Engineer: The target is a bacterial DUF4872 domain-containing protein, possibly just one domain of it, and the site lies on its helices. The binder is a nanobody, numbered sequentially along its chain.

Target: MADTRQQGGLVKTSLESLALARAEKGPMSSKNLYYTLRKPNKMTDIKTAIVTAIRNNAAEYINPPITNIGYKGILKSSTEIVKWFKTSKDIENEFKTCAMLMEKAGTGGALFRNLYRDFLLESYEVLKLEKLKTGYEAFAAIASLWVAVSELFEKVSQTKDFKYIEQASDILKTISEKEKTVMELLAAI

Starting nanobody: QVQLQESGGGLVQAGGSLTLSCAVSGLLLSINTLGWFRQAPGKEREFVAAITTSGRLTYYTDSVKGRFTISRDNAKNTVFLQMNSLKPEDTAVYYCAAAGPTVRKPLKNPGEVNYWGQGTQVTVSS

Structure prediction before any mutation:
Amino acid sequence: MADTRQQGGLVKTSLESLALARAEKGPMSSKNLYYTLRKPNKMTDIKTAIVTAIRNNAAEYINPPITNIGYKGILKSSTEIVKWFKTSKDIENEFKTCAMLMEKAGTGGALFRNLYRDFLLESYEVLKLEKLKTGYEAFAAIASLWVAVSELFEKVSQTKDFKYIEQASDILKTISEKEKTVMELLAAI
Amino acid sequence: QVQLQESGGGLVQAGGSLTLSCAVSGLLLSINTLGWFRQAPGKEREFVAAITTSGRLTYYTDSVKGRFTISRDNAKNTVFLQMNSLKPEDTAVYYCAAAGPTVRKPLKNPGEVNYWGQGTQVTVSS
């Protein structure tokens, strides 16, 4: 377990959801803006802050300061889980632990994608930019893919059947492509 | 903004074959599953087959397993339904469908579908 996590598995990929934590400041800070001594254009300032937060979050996701996180880290994980399955001495416990960490430990799989979906939906209601609607719909689909990966890891633990790793690998490739594409779209709002 | 256009329907004798095509255009970011539903006269629209956008996972309703094959040409954004050993019971309007979150489970309910095609008639004579 420890060795697998050090080799850049899903734990590193899940930490890429740190960009999601930055986005929480945009639309939800309107109360703080209202009480700020400087109040020249309160609604315009809020709208500008939302756009800036989304653009910056997307740009950092696409070009992170650390290699092998973001969509590239997810893509690398798609090959690393196959190698992991083939070399593991304890498939049952290792993949059960990985599935549990993805669901329970707040590793940024479906949970963080659903949080960002909700932020983009709220941002759409404020700004009415169609790319934000495309964005929150995309993250709903992406979150569902992350749930599917976690469920497949549980099936791998239960069955030790290589087919479930192949399916998880394919889904991770799809997640990598969708996250890259949607973040590129959001960087351009 | 996904658009779906079916083709390939027609009249065929029982035991025969048809291939339906669905051209998919627009962004698939919000779509995880593509598939086919059908609606026979006097009946509700029912699930036939689905495929994930990766092309790796397929699902079929029981009555078509072994006779129908769903596939996808990733390069052309086209979904196919190869229908073999057709029966008069297969007579229906066939609809291409695109759905968001559904991945590992059969796409059973029409309410889960985000985008529909216009439908193409398949008639199987006895």

Analyst: All structures and binding changes here are computed predictions, not experimental observations.

Engineer: What do S54T and R104Y do together? The binder's S54, in CDR2, grazes target T174. Its R104, in CDR3, rests on target A148 and L152 and hydrogen-bonds to Q167, near the positive K155.

Analyst: The mutant comes out ahead in the prediction and becomes the running best. T54 contacts target T174 and hydrogen-bonds to D170, while Y104 keeps A148 and hydrogen-bonds to E151. The new bonds and reduced repulsion may help, but neither mutation can take sole credit.

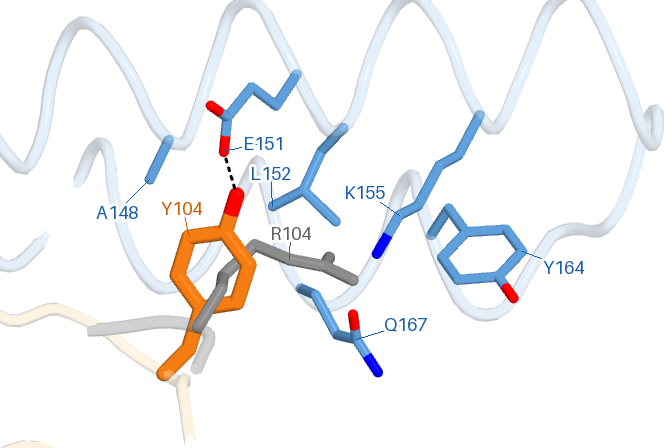
R104Y, with the old side chain gray, the new one orange, and target residues including A148, E151 and K155 blue. Each close-up shows one of several predicted models, with close polar atoms joined by dashes; the text counts only contacts that most of the models share.

Engineer: And L29D? This CDR1 leucine nestles against target A138, K178, T181 and V182, its backbone hydrogen-bonded to K178.

Analyst: The modelled interface deteriorates sharply, leaving no reliable placement for the nanobody. That largely nonpolar patch probably suits leucine far better than a short, charged side chain.

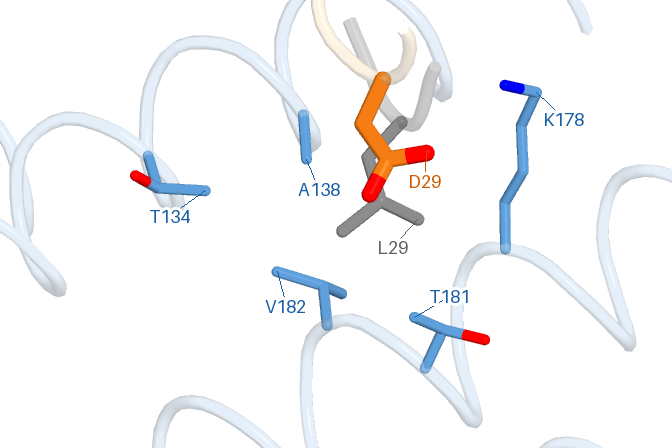
L29D beside target A138, K178, T181 and V182.

Engineer: What about T53L in CDR2, where threonine only brushes target K178?

Analyst: It is predicted to be helpful and is kept. Leucine also just brushes K178, but binder N32 gains a hydrogen bond to target S144, so the benefit may be indirect.

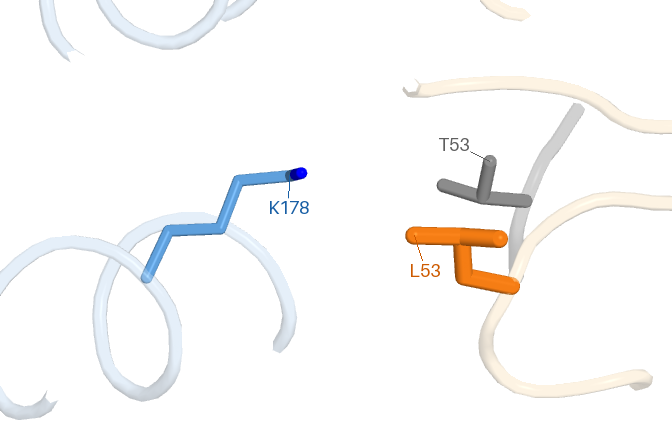
T53L near target K178.

Engineer: How do L28H and I31L fare together? Both original CDR1 residues hydrogen-bond to target K178 through their backbones.

Analyst: They come out far behind in the prediction, with no trustworthy binding geometry. Side chains can influence where a backbone lies, so the loop may be disturbed, though either mutation could be responsible.

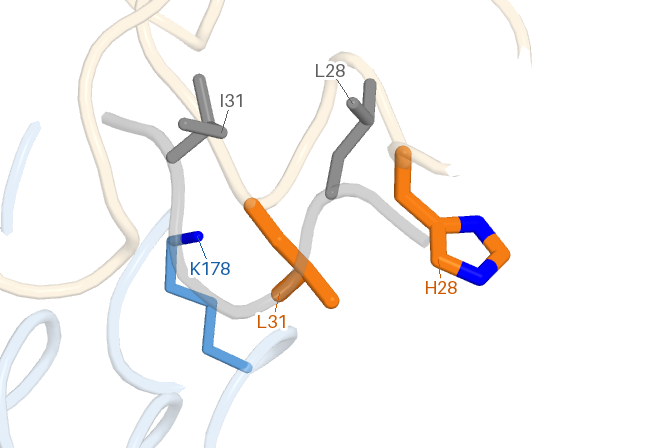
L28H and I31L near target K178, overlaid on the earlier pose.

Engineer: And N32F in CDR1? The asparagine touches target L145 and hydrogen-bonds to S144 and the backbone of A141.

Analyst: That is predicted to be very harmful, and the docking becomes uncertain. Phenylalanine cannot make those side-chain bonds and may be too bulky.

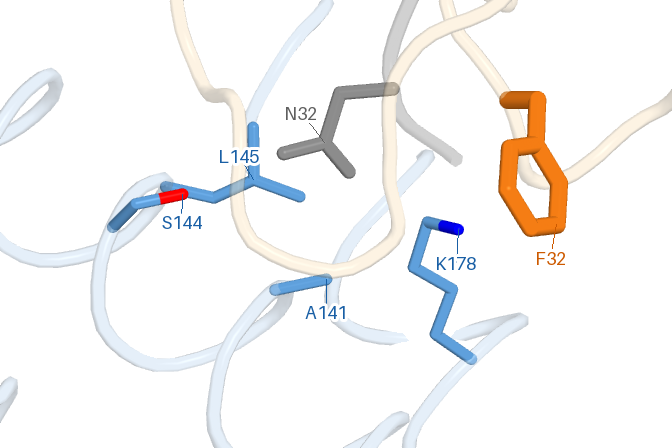
N32F on the earlier pose, with target A141, S144 and L145.

Engineer: In the running best, binder Y104 lies against target A148 and I171. What does Y104F do?

Analyst: The modelled interface deteriorates. The ring now meets target Q167 and I171, and binder N32 loses its hydrogen bonds. Tyrosine's hydroxyl may help position the ring, although it has no steady bond in this running best.

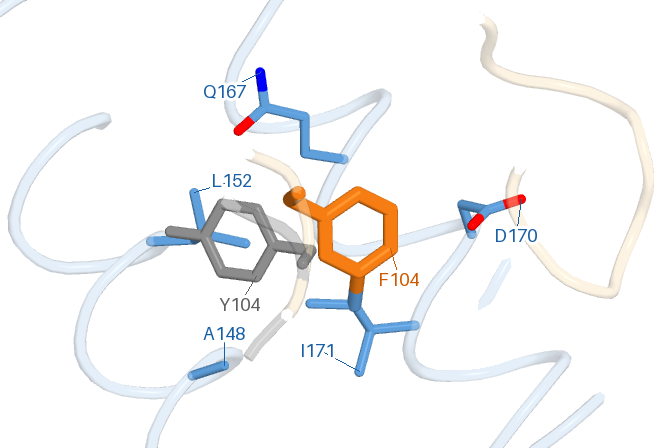
Y104F among target A148, Q167 and I171.

Engineer: What about N32T with T54D? Binder N32 bonds to target A141 and S144, and binder T54 to target D170.

Analyst: The pair falls far behind in the prediction, without a dependable pose. Aspartate could repel D170, and threonine may not reach asparagine's partners, but the effects cannot be separated.

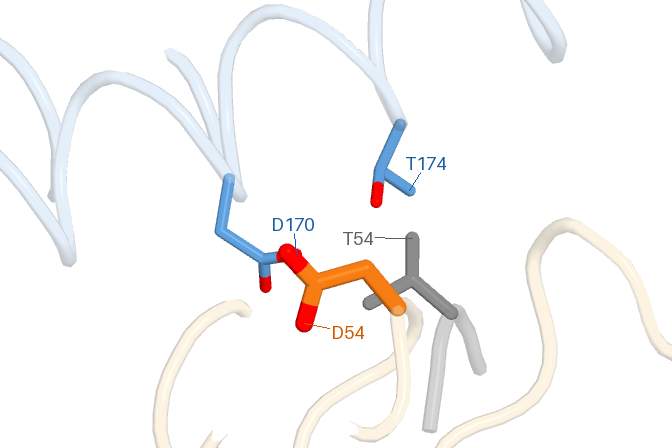
T54D on the earlier pose, beside target D170 and T174.

Engineer: And I31Y, where the binder's backbone bonds to target K178?

Analyst: It is predicted to be strongly harmful. No convincing complex emerges, perhaps because the loop needs isoleucine's particular shape.

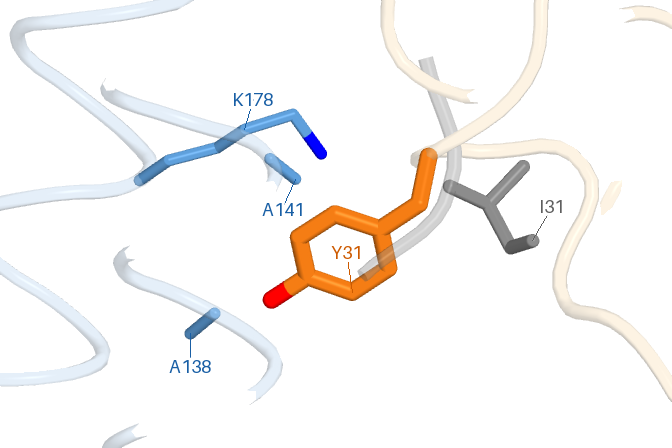
I31Y with target A138, A141 and K178.

Engineer: How about Y104W, replacing the tyrosine against target A148 and I171?

Analyst: It is predicted to be harmless but no gain, so tyrosine stays. Tryptophan keeps both contacts and adds target L152, while other contacts come and go. An aromatic ring bearing a hydrogen-bond donor seems to suit this spot.

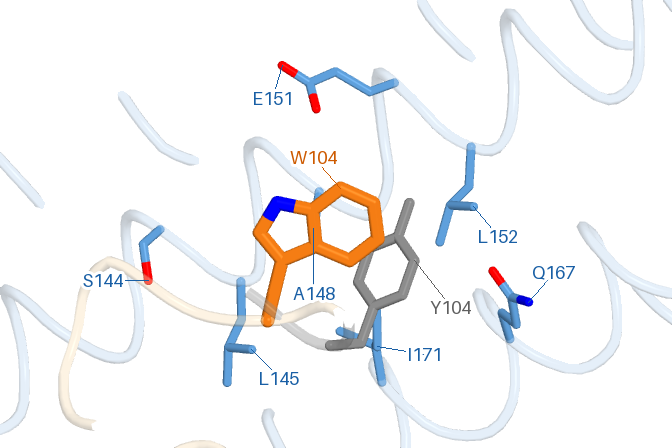
Y104W among target A148, L152 and I171.

Engineer: Next door, binder V103 leans on target A148. What happens with V103R?

Analyst: The prediction is about level, and valine stays. Arginine forms a salt bridge with target E151, but binder P101 loses its backbone bond to target S144, plausibly cancelling the gain.

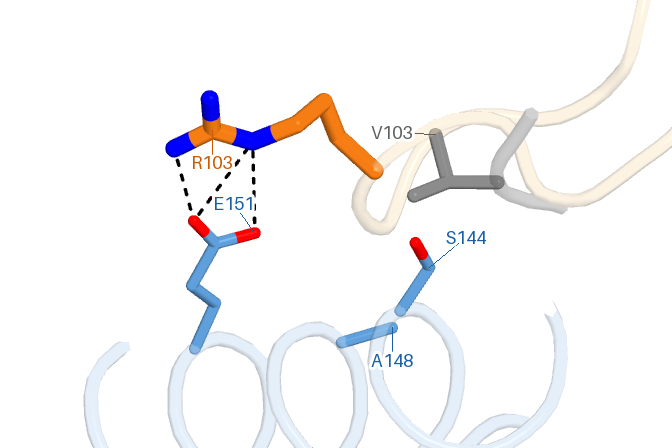
V103R with target S144, A148 and E151.

Engineer: And L29S, at the leucine lodged among target A138, K178, T181 and V182?

Analyst: The modelled interface deteriorates severely, with no clear docking. Serine is uncharged yet fares like aspartate, suggesting that the shared problem is lost hydrophobic bulk.

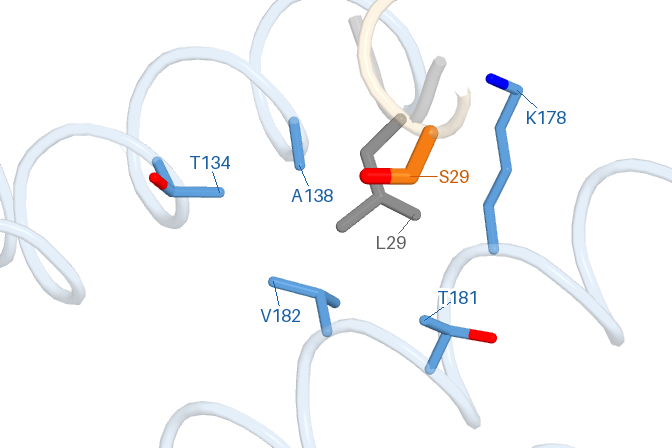
L29S on the earlier pose, with target A138, K178, T181 and V182.

Engineer: What of S30A with Y104L? The CDR1 serine touches target E137, and the tyrosine touches A148 and I171.

Analyst: This mutant comes out far behind in the prediction. A30 only skims the target, L104 shifts to target E151 and L152, and binder N32 and P101 lose hydrogen bonds. Losing the ring may matter, but S30A could contribute.

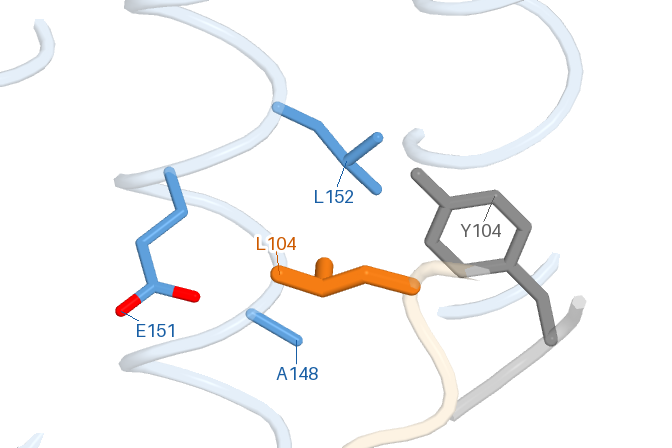
Y104L near target A148, E151 and L152, with the old binder laid onto the new pose.

Engineer: What does L28M do? That leucine's contact is a backbone bond to target K178.

Analyst: The modelled interface improves, making this the running best. Methionine keeps the bond. Binder L27, T52 and L53 gain contacts with target T134, D170 and T174 respectively, while V103 leaves target A148. The loops may be settling differently.

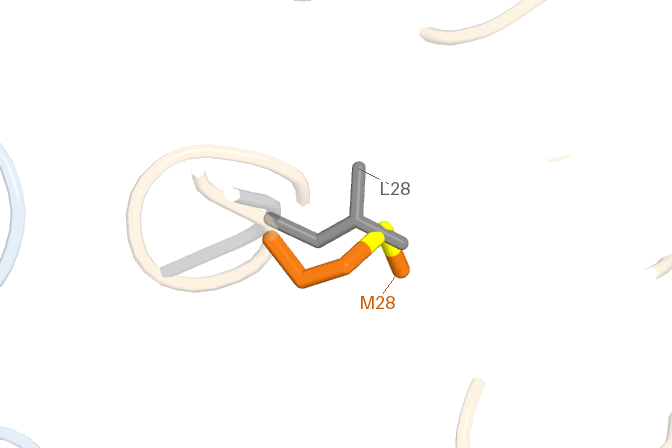
L28M, with no target residue close enough to draw.

Engineer: And the reversal, Y104R? Tyrosine now touches target S144, A148 and E151, hydrogen-bonding to E151.

Analyst: It is predicted to be very harmful. Arginine touches target A148 and L152 and forms a salt bridge with E151, but sits near K155, and contacts vanish elsewhere. Repulsion and the missing ring probably outweigh the bridge.

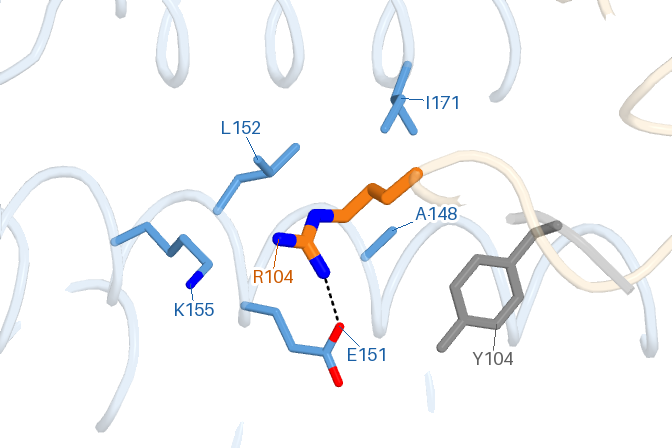
Y104R near target A148, E151 and K155, with the old binder laid onto the new pose.

Engineer: What about T33D? This CDR1 threonine has no lasting contact with the target.

Analyst: It comes out ahead in the prediction and joins the running best. Aspartate has no lasting contact either. Binder T54 gains target K173, and T102 gains A141 and S144, while binder M28, L29 and N32 lose hydrogen bonds. The contacts don't clearly explain the improvement.

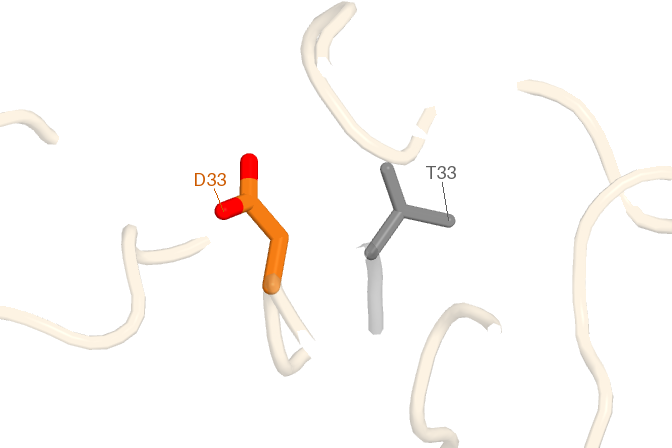
T33D, with no target residue near enough to show.

Engineer: And I31V, trimming the isoleucine whose backbone bonds to target K178?

Analyst: The modelled interface deteriorates greatly. That bond survives, and binder R56 losing target K173 hardly explains so much. As with the other replacements here, isoleucine's exact shape may matter to the loop.

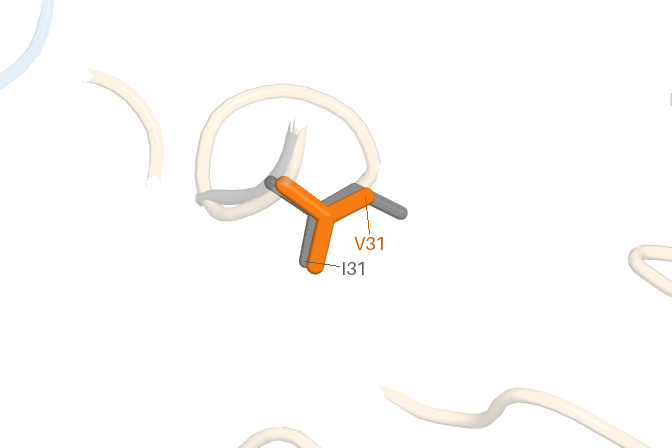
I31V, with no target residue within drawing range.

Engineer: How does L57R fare? This CDR2 leucine lies along target E166, Q167 and D170.

Analyst: Far behind in the prediction, with no credible placement. Despite the acidic neighbors, leucine's compact fit apparently matters more than an opposite charge.

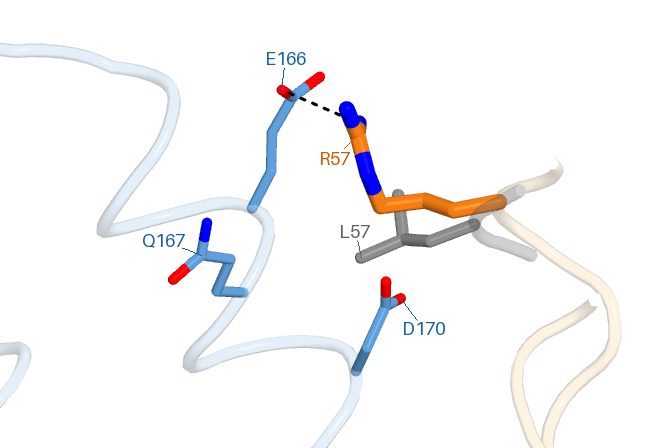
L57R beside target E166, Q167 and D170.

Engineer: And P101D, where the CDR3 proline rests on target A141?

Analyst: It is predicted to be highly harmful. Aspartate still touches A141, while binder L29 loses target A138 but regains its bond to K178. These shifts explain little; proline's rigidity may support the loop, or the charge may be unwelcome.

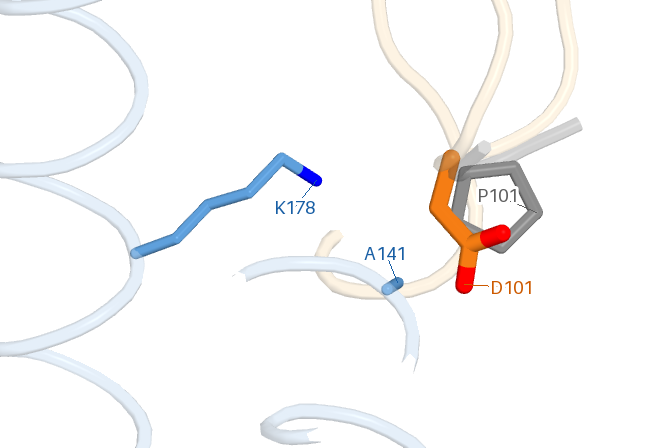
P101D with target A141 and K178.

Engineer: Which design is best overall?

Analyst: The one carrying L28M, T33D, T53L, S54T and R104Y. It comes out far ahead of the start in the prediction, with moderate confidence in its interface.

Its sequence: QVQLQESGGGLVQAGGSLTLSCAVSGLMLSINDLGWFRQAPGKEREFVAAITLTGRLTYYTDSVKGRFTISRDNAKNTVFLQMNSLKPEDTAVYYCAAAGPTVYKPLKNPGEVNYWGQGTQVTVSS

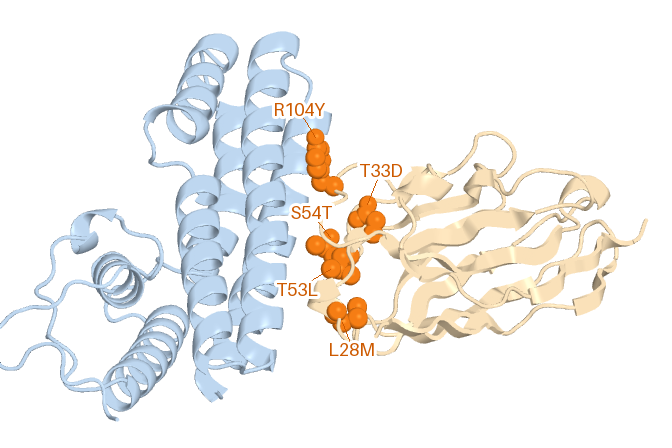
The final complex, target pale blue and binder pale orange, with side chains that differ from the start as orange spheres.

Engineer: So what does this target want from a binder?

Analyst: In CDR1, the predictions favor a hydrophobic L29 against target A138, K178, T181 and V182, with isoleucine at 31 and a polar asparagine at 32, both ending up hydrogen-bonded to K178. In CDR2, they favor small hydroxyl-bearing residues, T52 and T54, bonding to target D170, with L57 packed alongside. In CDR3, they favor P101 and T102 against target A141, and tyrosine or tryptophan at 104, by target A148 and I171. Binder M28, D33 and L53 seem to help indirectly.

They disfavor small polar residues at binder position 29, reshaping 31, a bulky ring at 32, aspartate at 101, and arginine at 57 or 104. On this surface, a well-fitting side chain appears to count for more than an added salt bridge.